Minibinder variants against flagellar protein FlgN

The target is flagellar protein FlgN from Planococcaceae.

Target sequence: MSEQGTTMLHYMSELLDVAQKKQQAIVNREVTELDLLNKQEITLLKQLSQFERQSLTEVSEDVGSELVRYQLALREQLKVNEELLRDALQFTQHMLSQLTEQNDSPGYQPRQAQVQSRPMAFDHKA

Starting binder sequence: SNDEYLDENGNLTEEGARVFSRRLQILEALNRGDYREAARLAFGDEDPDEEEIDEAAEMYAREWEVLRELLARQ

Predicted complex (target, then binder):
């Protein structure tokens, strides 16, 4: 029967779960956890890649609709993760430019919703 | 351990930022449909040969294209 469809649903749901956990790792700067989640993602992708297009035509309409729902949710989660990665890197670049301001003017222009970090976070180093 | 990835203030070090940047570049390549570039980035410094890149690119392509085929059926 559609055992391959049920297995695909399982792997897709695990991919979504991994992507959701990646969001938390990015927000919390848990880089080691992010690396572990990336390895889990690769394993799941390898398992999904073993399914051929012909298998997709054999799944029921209900299973196919669920696969689409998971894939769309995954795409949306990946968009969230992309933006969080971009924000974290922009913040890091901003902090680095502040450290070099003594020699050159920074050309960095923070976007809205950037952290309004306290200016004296580095001033209290003394 | 995150010692090499975070400084004393909890901000990303250069090494931590490199991990984040690679993940971002992979996602950007996937969104463009550049599956070979995404695969190359996923290998990082491992220096894969062309066959390894092609296999990984095919994994990404299958994942990204499965949705398109299913949507055409809906």

All structures and effects below come from a structure prediction model rather than measurement, and real binding may differ.

1. The variant with binder mutations L71F and Q74D is predicted to bind worse than the starting parent sequence. In helix 3, F71 lies against target R75 instead of V68, and D74 trades a hydrogen bond to target S65 for a salt bridge with R75. The aspartate also sits near target E76, and this repulsion, along with hydrogen bonds lost by binder N31, E63 and W64, may outweigh the bridge.

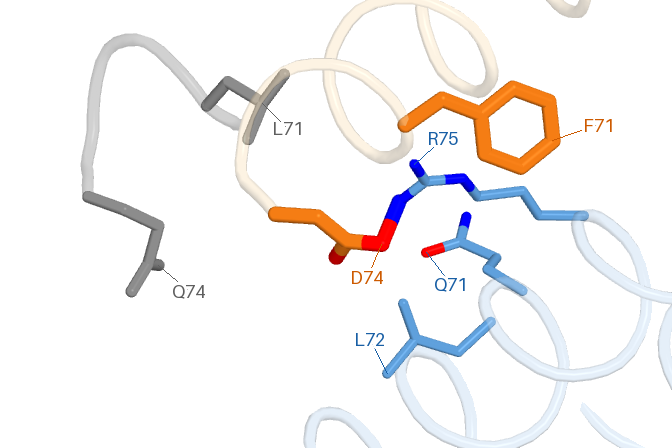
L71F and Q74D near target Q71, L72 and R75, with the old binder overlaid on the new pose, old side chains gray, new ones orange and target residues blue. Only one of the repeated predictions is pictured each time, with dashes for its possible hydrogen bonds; a bond that most other predictions lack is treated as absent in the text.

2. L71I alone leaves predicted binding essentially unchanged, and the parent sequence stays. The isoleucine touches target Q71 and L72 in place of V68, apparently an even exchange.

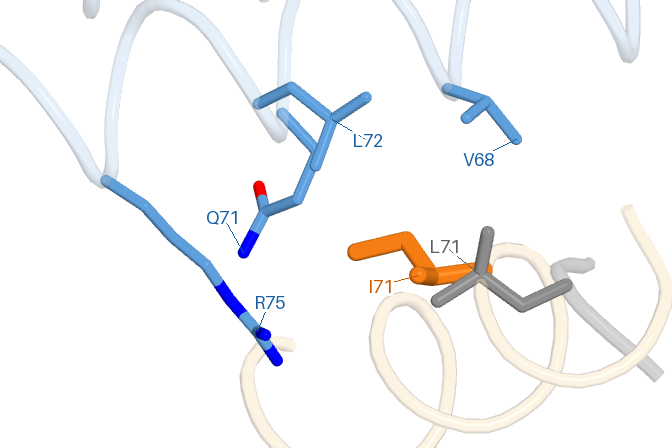
L71I beside target V68, Q71, L72 and R75.

3. With R23D, in helix 1, predicted binding is improved. The arginine sits close to the like charge of target K22, whereas aspartate forms a salt bridge with it, keeps the hydrogen bond to target N38 and touches L34 and L85. Binder R22 also gains a bridge to target D35. Turning repulsion into attraction probably explains the gain, and this variant becomes the parent sequence.

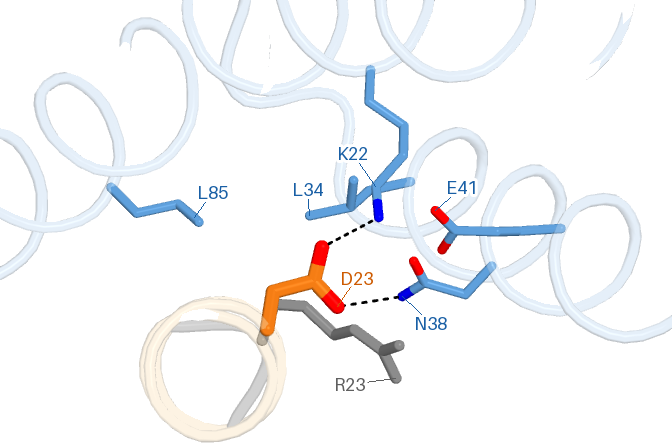
R23D among target K22, L34, N38 and L85.

4. Combining L12S and W64A reduces predicted binding. The binder loop loses its contact from position 12 to target R29, and in helix 3 the alanine hardly reaches target R75, where the tryptophan rests. The pose shifts, and binder Y5 and L6 lose their contacts too. Either large side chain could be helping to seat the binder.

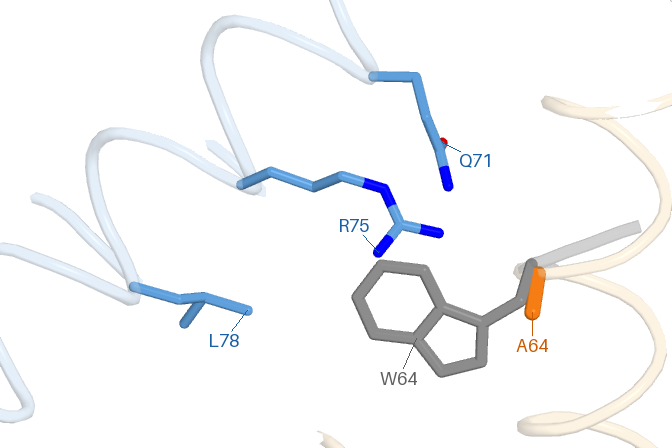
W64A beside target Q71, R75 and L78.

5. The helix 1 pair L24F and L27F is predicted to bind far worse. F24 meets the same target residues as the leucine, E82, L85, R86 and L89, while F27 adds target N81 and L85. Binder E28, however, loses its salt bridge with target R86, suggesting that the extra bulk disturbs the fit between the helices.

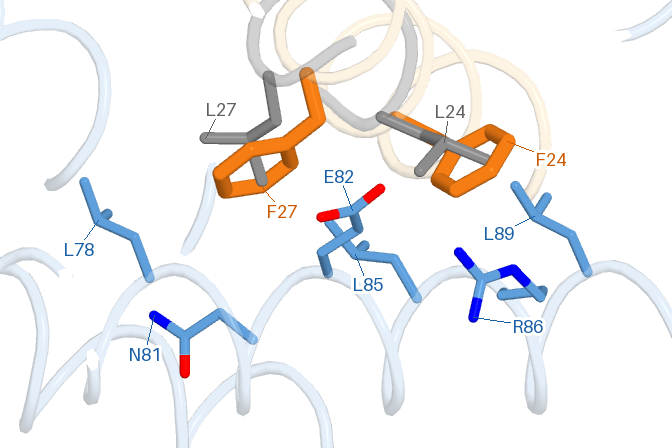
L24F and L27F along target L78, E82, L85, R86 and L89.

6. For L27M with E28S, predicted binding is greatly reduced. In the parent sequence, L27 rests on target L78 and E82, and E28 pairs with target R86. The variant cannot be placed reliably, so its contacts are unknown, though serine could not keep that salt bridge.

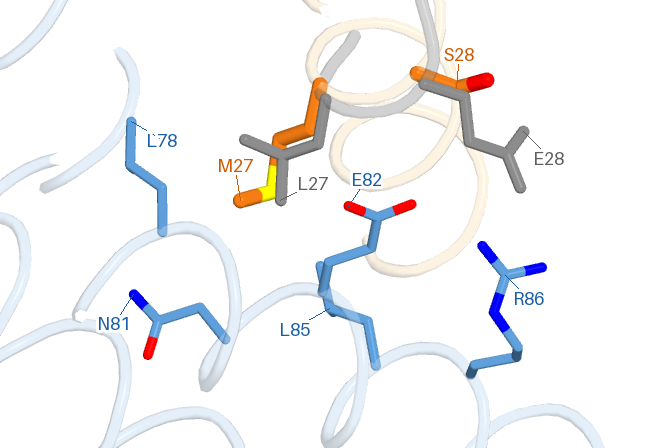
L27M and E28S with target L78, E82 and R86.

7. E69Q makes little difference to predicted binding and is not kept. This helix 3 position gives up a salt bridge with target R53 and only grazes target L56, so the bridge seems to contribute little.

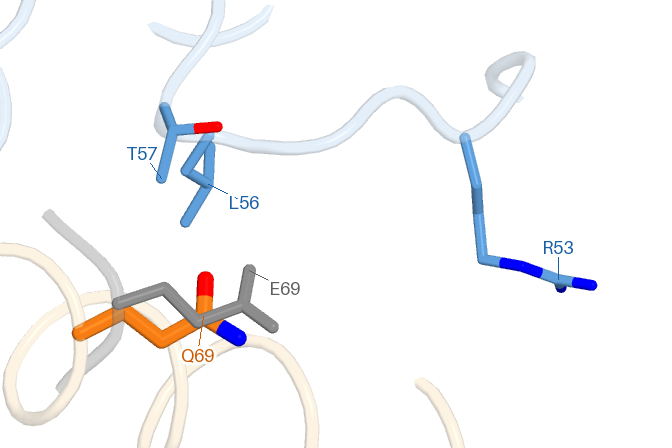
E69Q near target R53, L56 and T57.

8. A variant carrying Y5K and F20M is predicted to bind much worse. Binder K5 still touches target V31, as the tyrosine does. In helix 1, F20 fills a largely hydrophobic pocket of target I26, R29, V31, L34, L85, A88 and L89, and methionine fails to reach V31, L34 and A88. Poorer filling is the likelier cause, although the mutations are not tested separately.

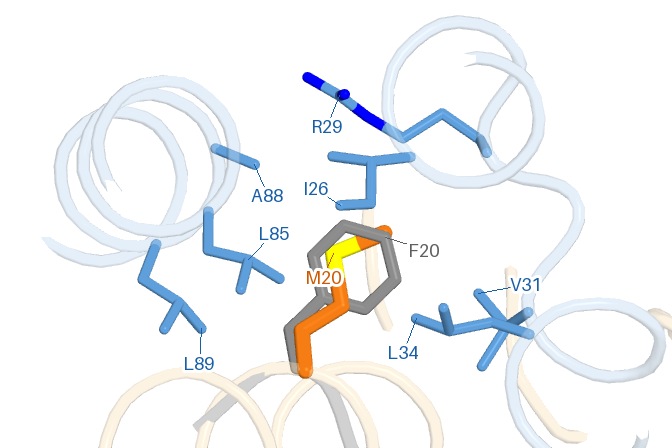
F20M among target I26, R29, V31, L34, L85, A88 and L89.

9. Together, L24R and L27F sharply reduce predicted binding. R24 forms a salt bridge with target E82 but approaches the positive R86 and loses L89, while F27 adds a contact with target K79. Binder E28 and N31 lose their polar links to target R86 and E82. Charge may be a poor substitute for leucine packing here, though the larger F27 could also be responsible.

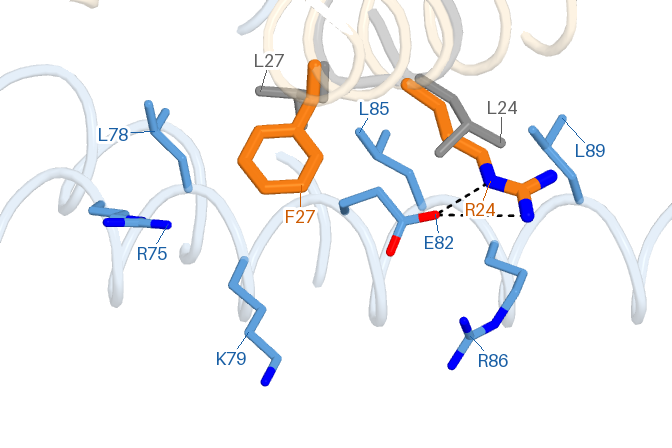
L24R and L27F along target L78, K79, E82, R86 and L89.

10. With V66I and R73Y, predicted binding is about the same, and the parent sequence stands. I66 keeps target L56 and adds Q71, while Y73 loses the arginine's hydrogen bond to the backbone of target V59. These helix 3 changes may cancel, or both may be minor.

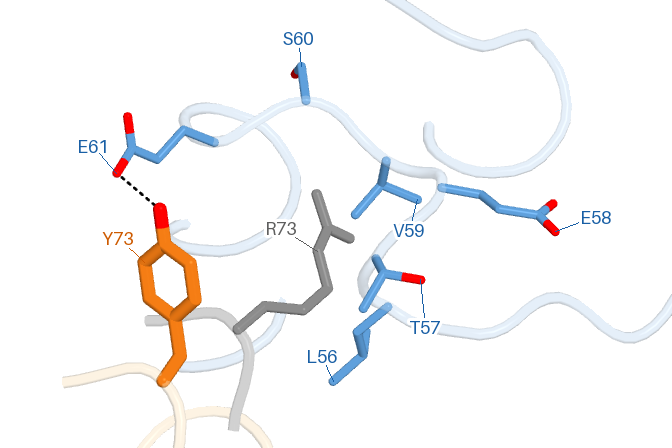
R73Y near target L56, V59 and S60.

11. F20G plus L67W is predicted to bind far worse. No dependable pose emerges, so new contacts cannot be assigned. Glycine removes the ring from the pocket around target I26, L34 and L85, a plausible cause, but tryptophan might also crowd target V68 and Q71, where binder L67 sits.

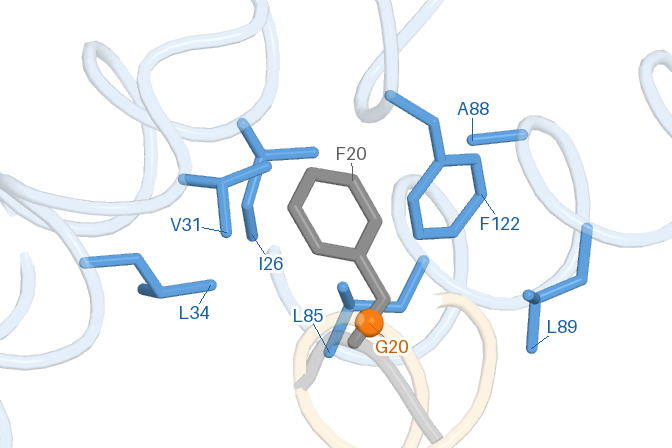
F20G with target I26, V31, L34, L85 and L89.

12. Predicted binding holds steady with Y60F and E65N, which are not carried forward. F60 lies on target L45 just as the tyrosine does, suggesting that the hydroxyl is dispensable here. N65 gives up a salt bridge with target R53 and only brushes Q71 and R75, a loss perhaps offset by new contacts from binder W64 to target R75 and L78.

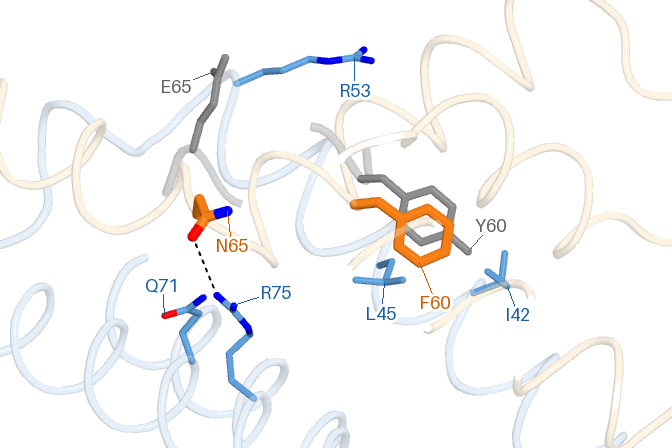
Y60F and E65N with target L45, R53, Q71 and R75.

13. The F20L and L24V variant is predicted to bind much worse. Both side chains remain hydrophobic but shrink: L20 no longer reaches target I26, R29 or A88, and V24 loses target E82. Size and shape therefore appear to matter on this face of helix 1, beyond hydrophobicity alone.

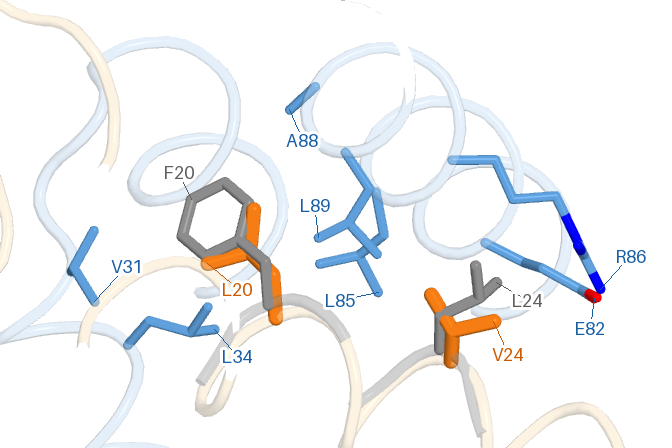
F20L and L24V among target V31, L34, E82, L85 and L89.

14. L12R with V19L greatly reduces predicted binding. Binder position 12 moves from target R29 to T92, and L19 reaches target D35 as well as V31. The pose shifts, separating binder L6 from target R29 and binder F20 from target V31. Repulsion between the arginines or the added bulk at position 19 could drive the shift.

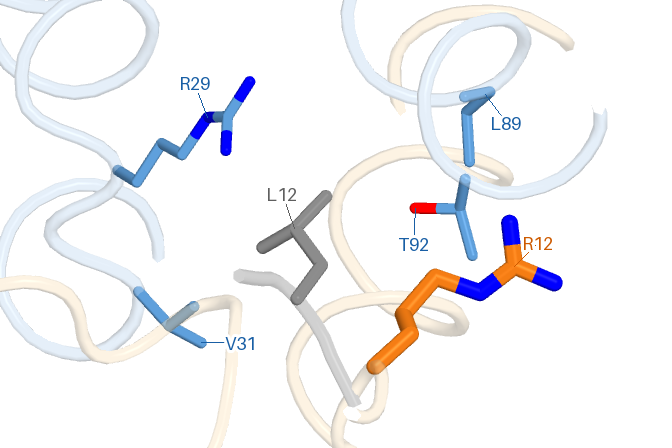
L12R near target R29, V31, L89 and T92.

15. The variant with E63D and E65N is predicted to bind about as well as the parent sequence, which is retained. D63 exchanges contact with target L45 for a backbone hydrogen bond to target Q71. N65 again drops the bridge to target R53, further suggesting that this charge pair is optional.

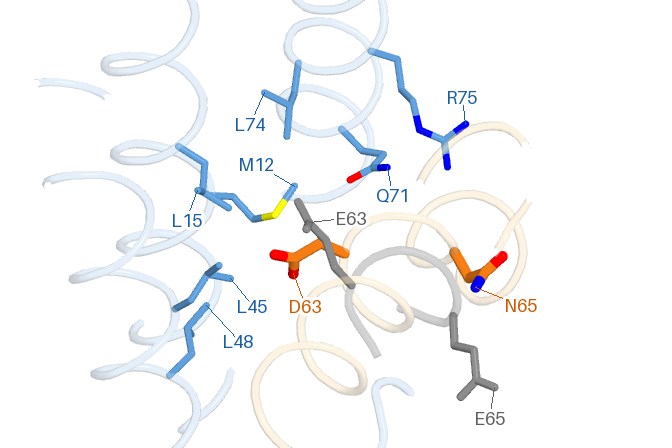
E63D and E65N with target L45, L48, Q71 and R75.

16. At the C-terminus, R73K and Q74K leave predicted binding unchanged and are not adopted. Neither lysine holds a stable contact, so the hydrogen bond to the backbone of target V59 and a faint touch on S65 disappear. The tip of the binder seems to bear little of the interface.

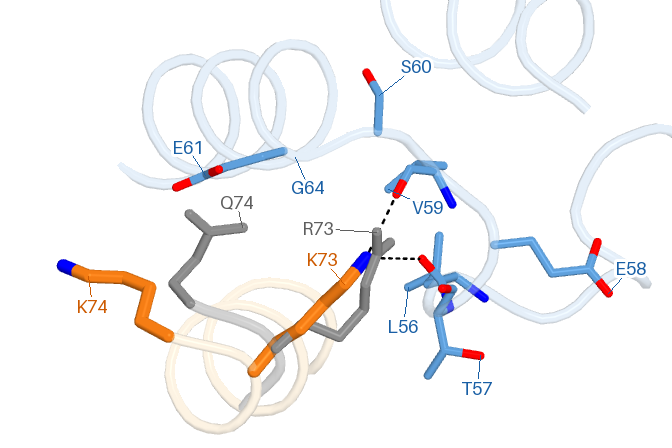
R73K and Q74K near target E58, V59, S60 and E61.

17. D23E with V66A is predicted to bind better and becomes the parent sequence. E23 preserves the salt bridge with target K22 and the hydrogen bond to N38, and its longer chain now also lies against K22. A66 largely withdraws from target L56, which binder L70 picks up, and binder W64 regains a backbone hydrogen bond to target R75. The gain could come from glutamate's reach, from helix 3 settling around the alanine, or from both.

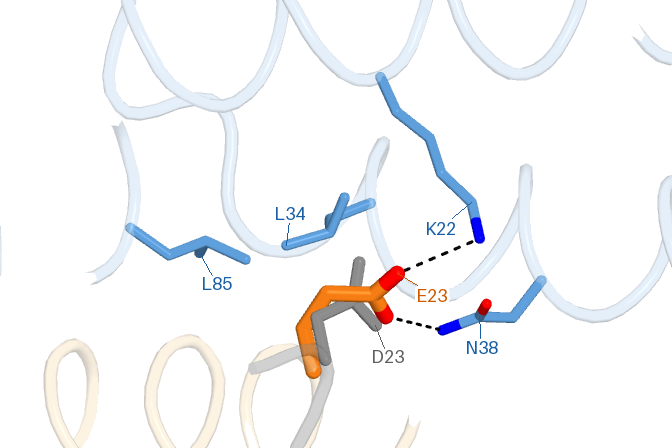
D23E among target K22, L34, N38 and L85.

18. With N2P and M59E, predicted binding is improved, and both mutations enter the parent sequence. Binder position 2, in a loop, has no lasting target contact before or after. In helix 3, E59 keeps target L45 and touches L48 instead of S49. These contacts do not clearly explain the gain or show which mutation provides it.

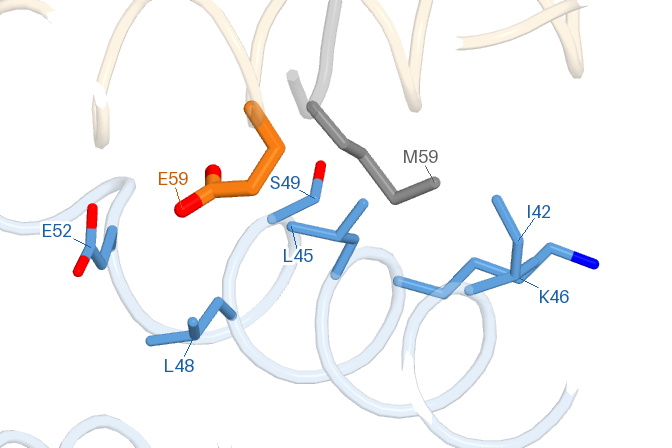
M59E beside target L45, K46, L48 and S49.

19. F20V and E63H together are predicted to bind worse. Valine retains only target L89 from the phenylalanine's pocket, while H63 trades hydrogen bonds to target Q71 for contact with M12 and L15. An underfilled pocket would agree with the other position 20 variants, though the lost hydrogen bonds may contribute.

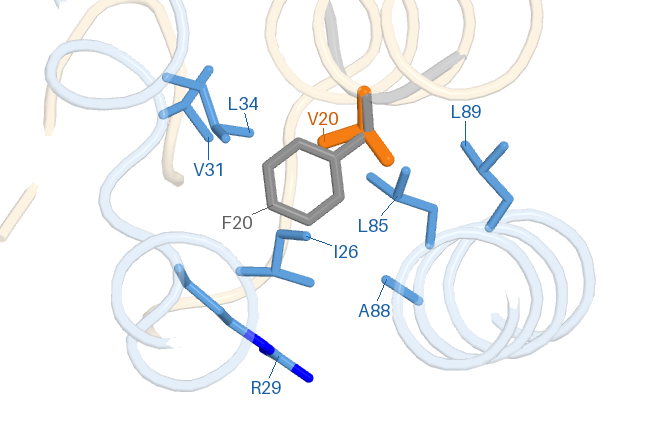
F20V among target I26, R29, V31, L34, L85, A88 and L89.

The best design is variant 18, which carries N2P, R23E, M59E and V66A relative to the starting sequence and is predicted to bind far better than it.

Final binder sequence: SPDEYLDENGNLTEEGARVFSRELQILEALNRGDYREAARLAFGDEDPDEEEIDEAAEEYAREWEALRELLARQ

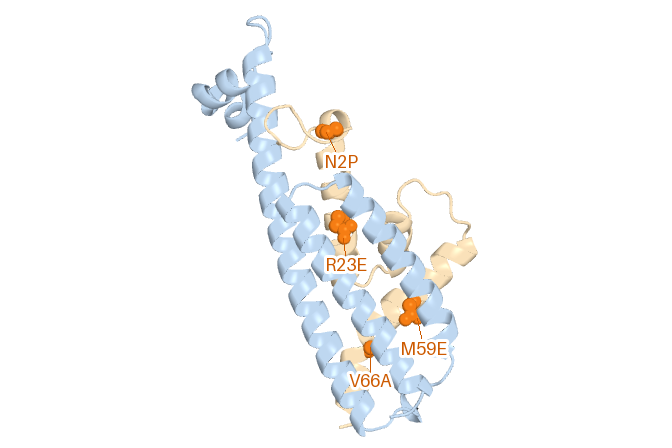
The final complex, with the target pale blue, the binder pale orange and side chains that differ from the start as orange spheres.

Against FlgN, the predictions favor a closely fitted hydrophobic face on binder helix 1: phenylalanine at 20 in the pocket around target I26, L34, L85 and L89, and leucines at 24 and 27 along the target helix from L78 to L89. Every variant altering these positions is predicted to bind worse, although each carries two mutations. The clearest single preference is for an acidic residue at binder position 23, facing target K22 and N38. The best design also pairs binder R22 with target D35 and binder E28 with target R86, and rests binder L12 against target R29.

Binder helix 3 supplies a more tolerant surface, with E59 and Y60 on target L45, E63 hydrogen bonded to target Q71, W64 by target R75 and L78, and L67 and L70 on target V68. Its salt bridges to target R53 and its terminal polar contacts appear optional. The predictions argue against a positive charge at binder position 23 and, with the caution due to paired mutations, against replacing the ring at 20, changing the size or charge of the leucines at 24 and 27, or giving up L12, E28 or W64.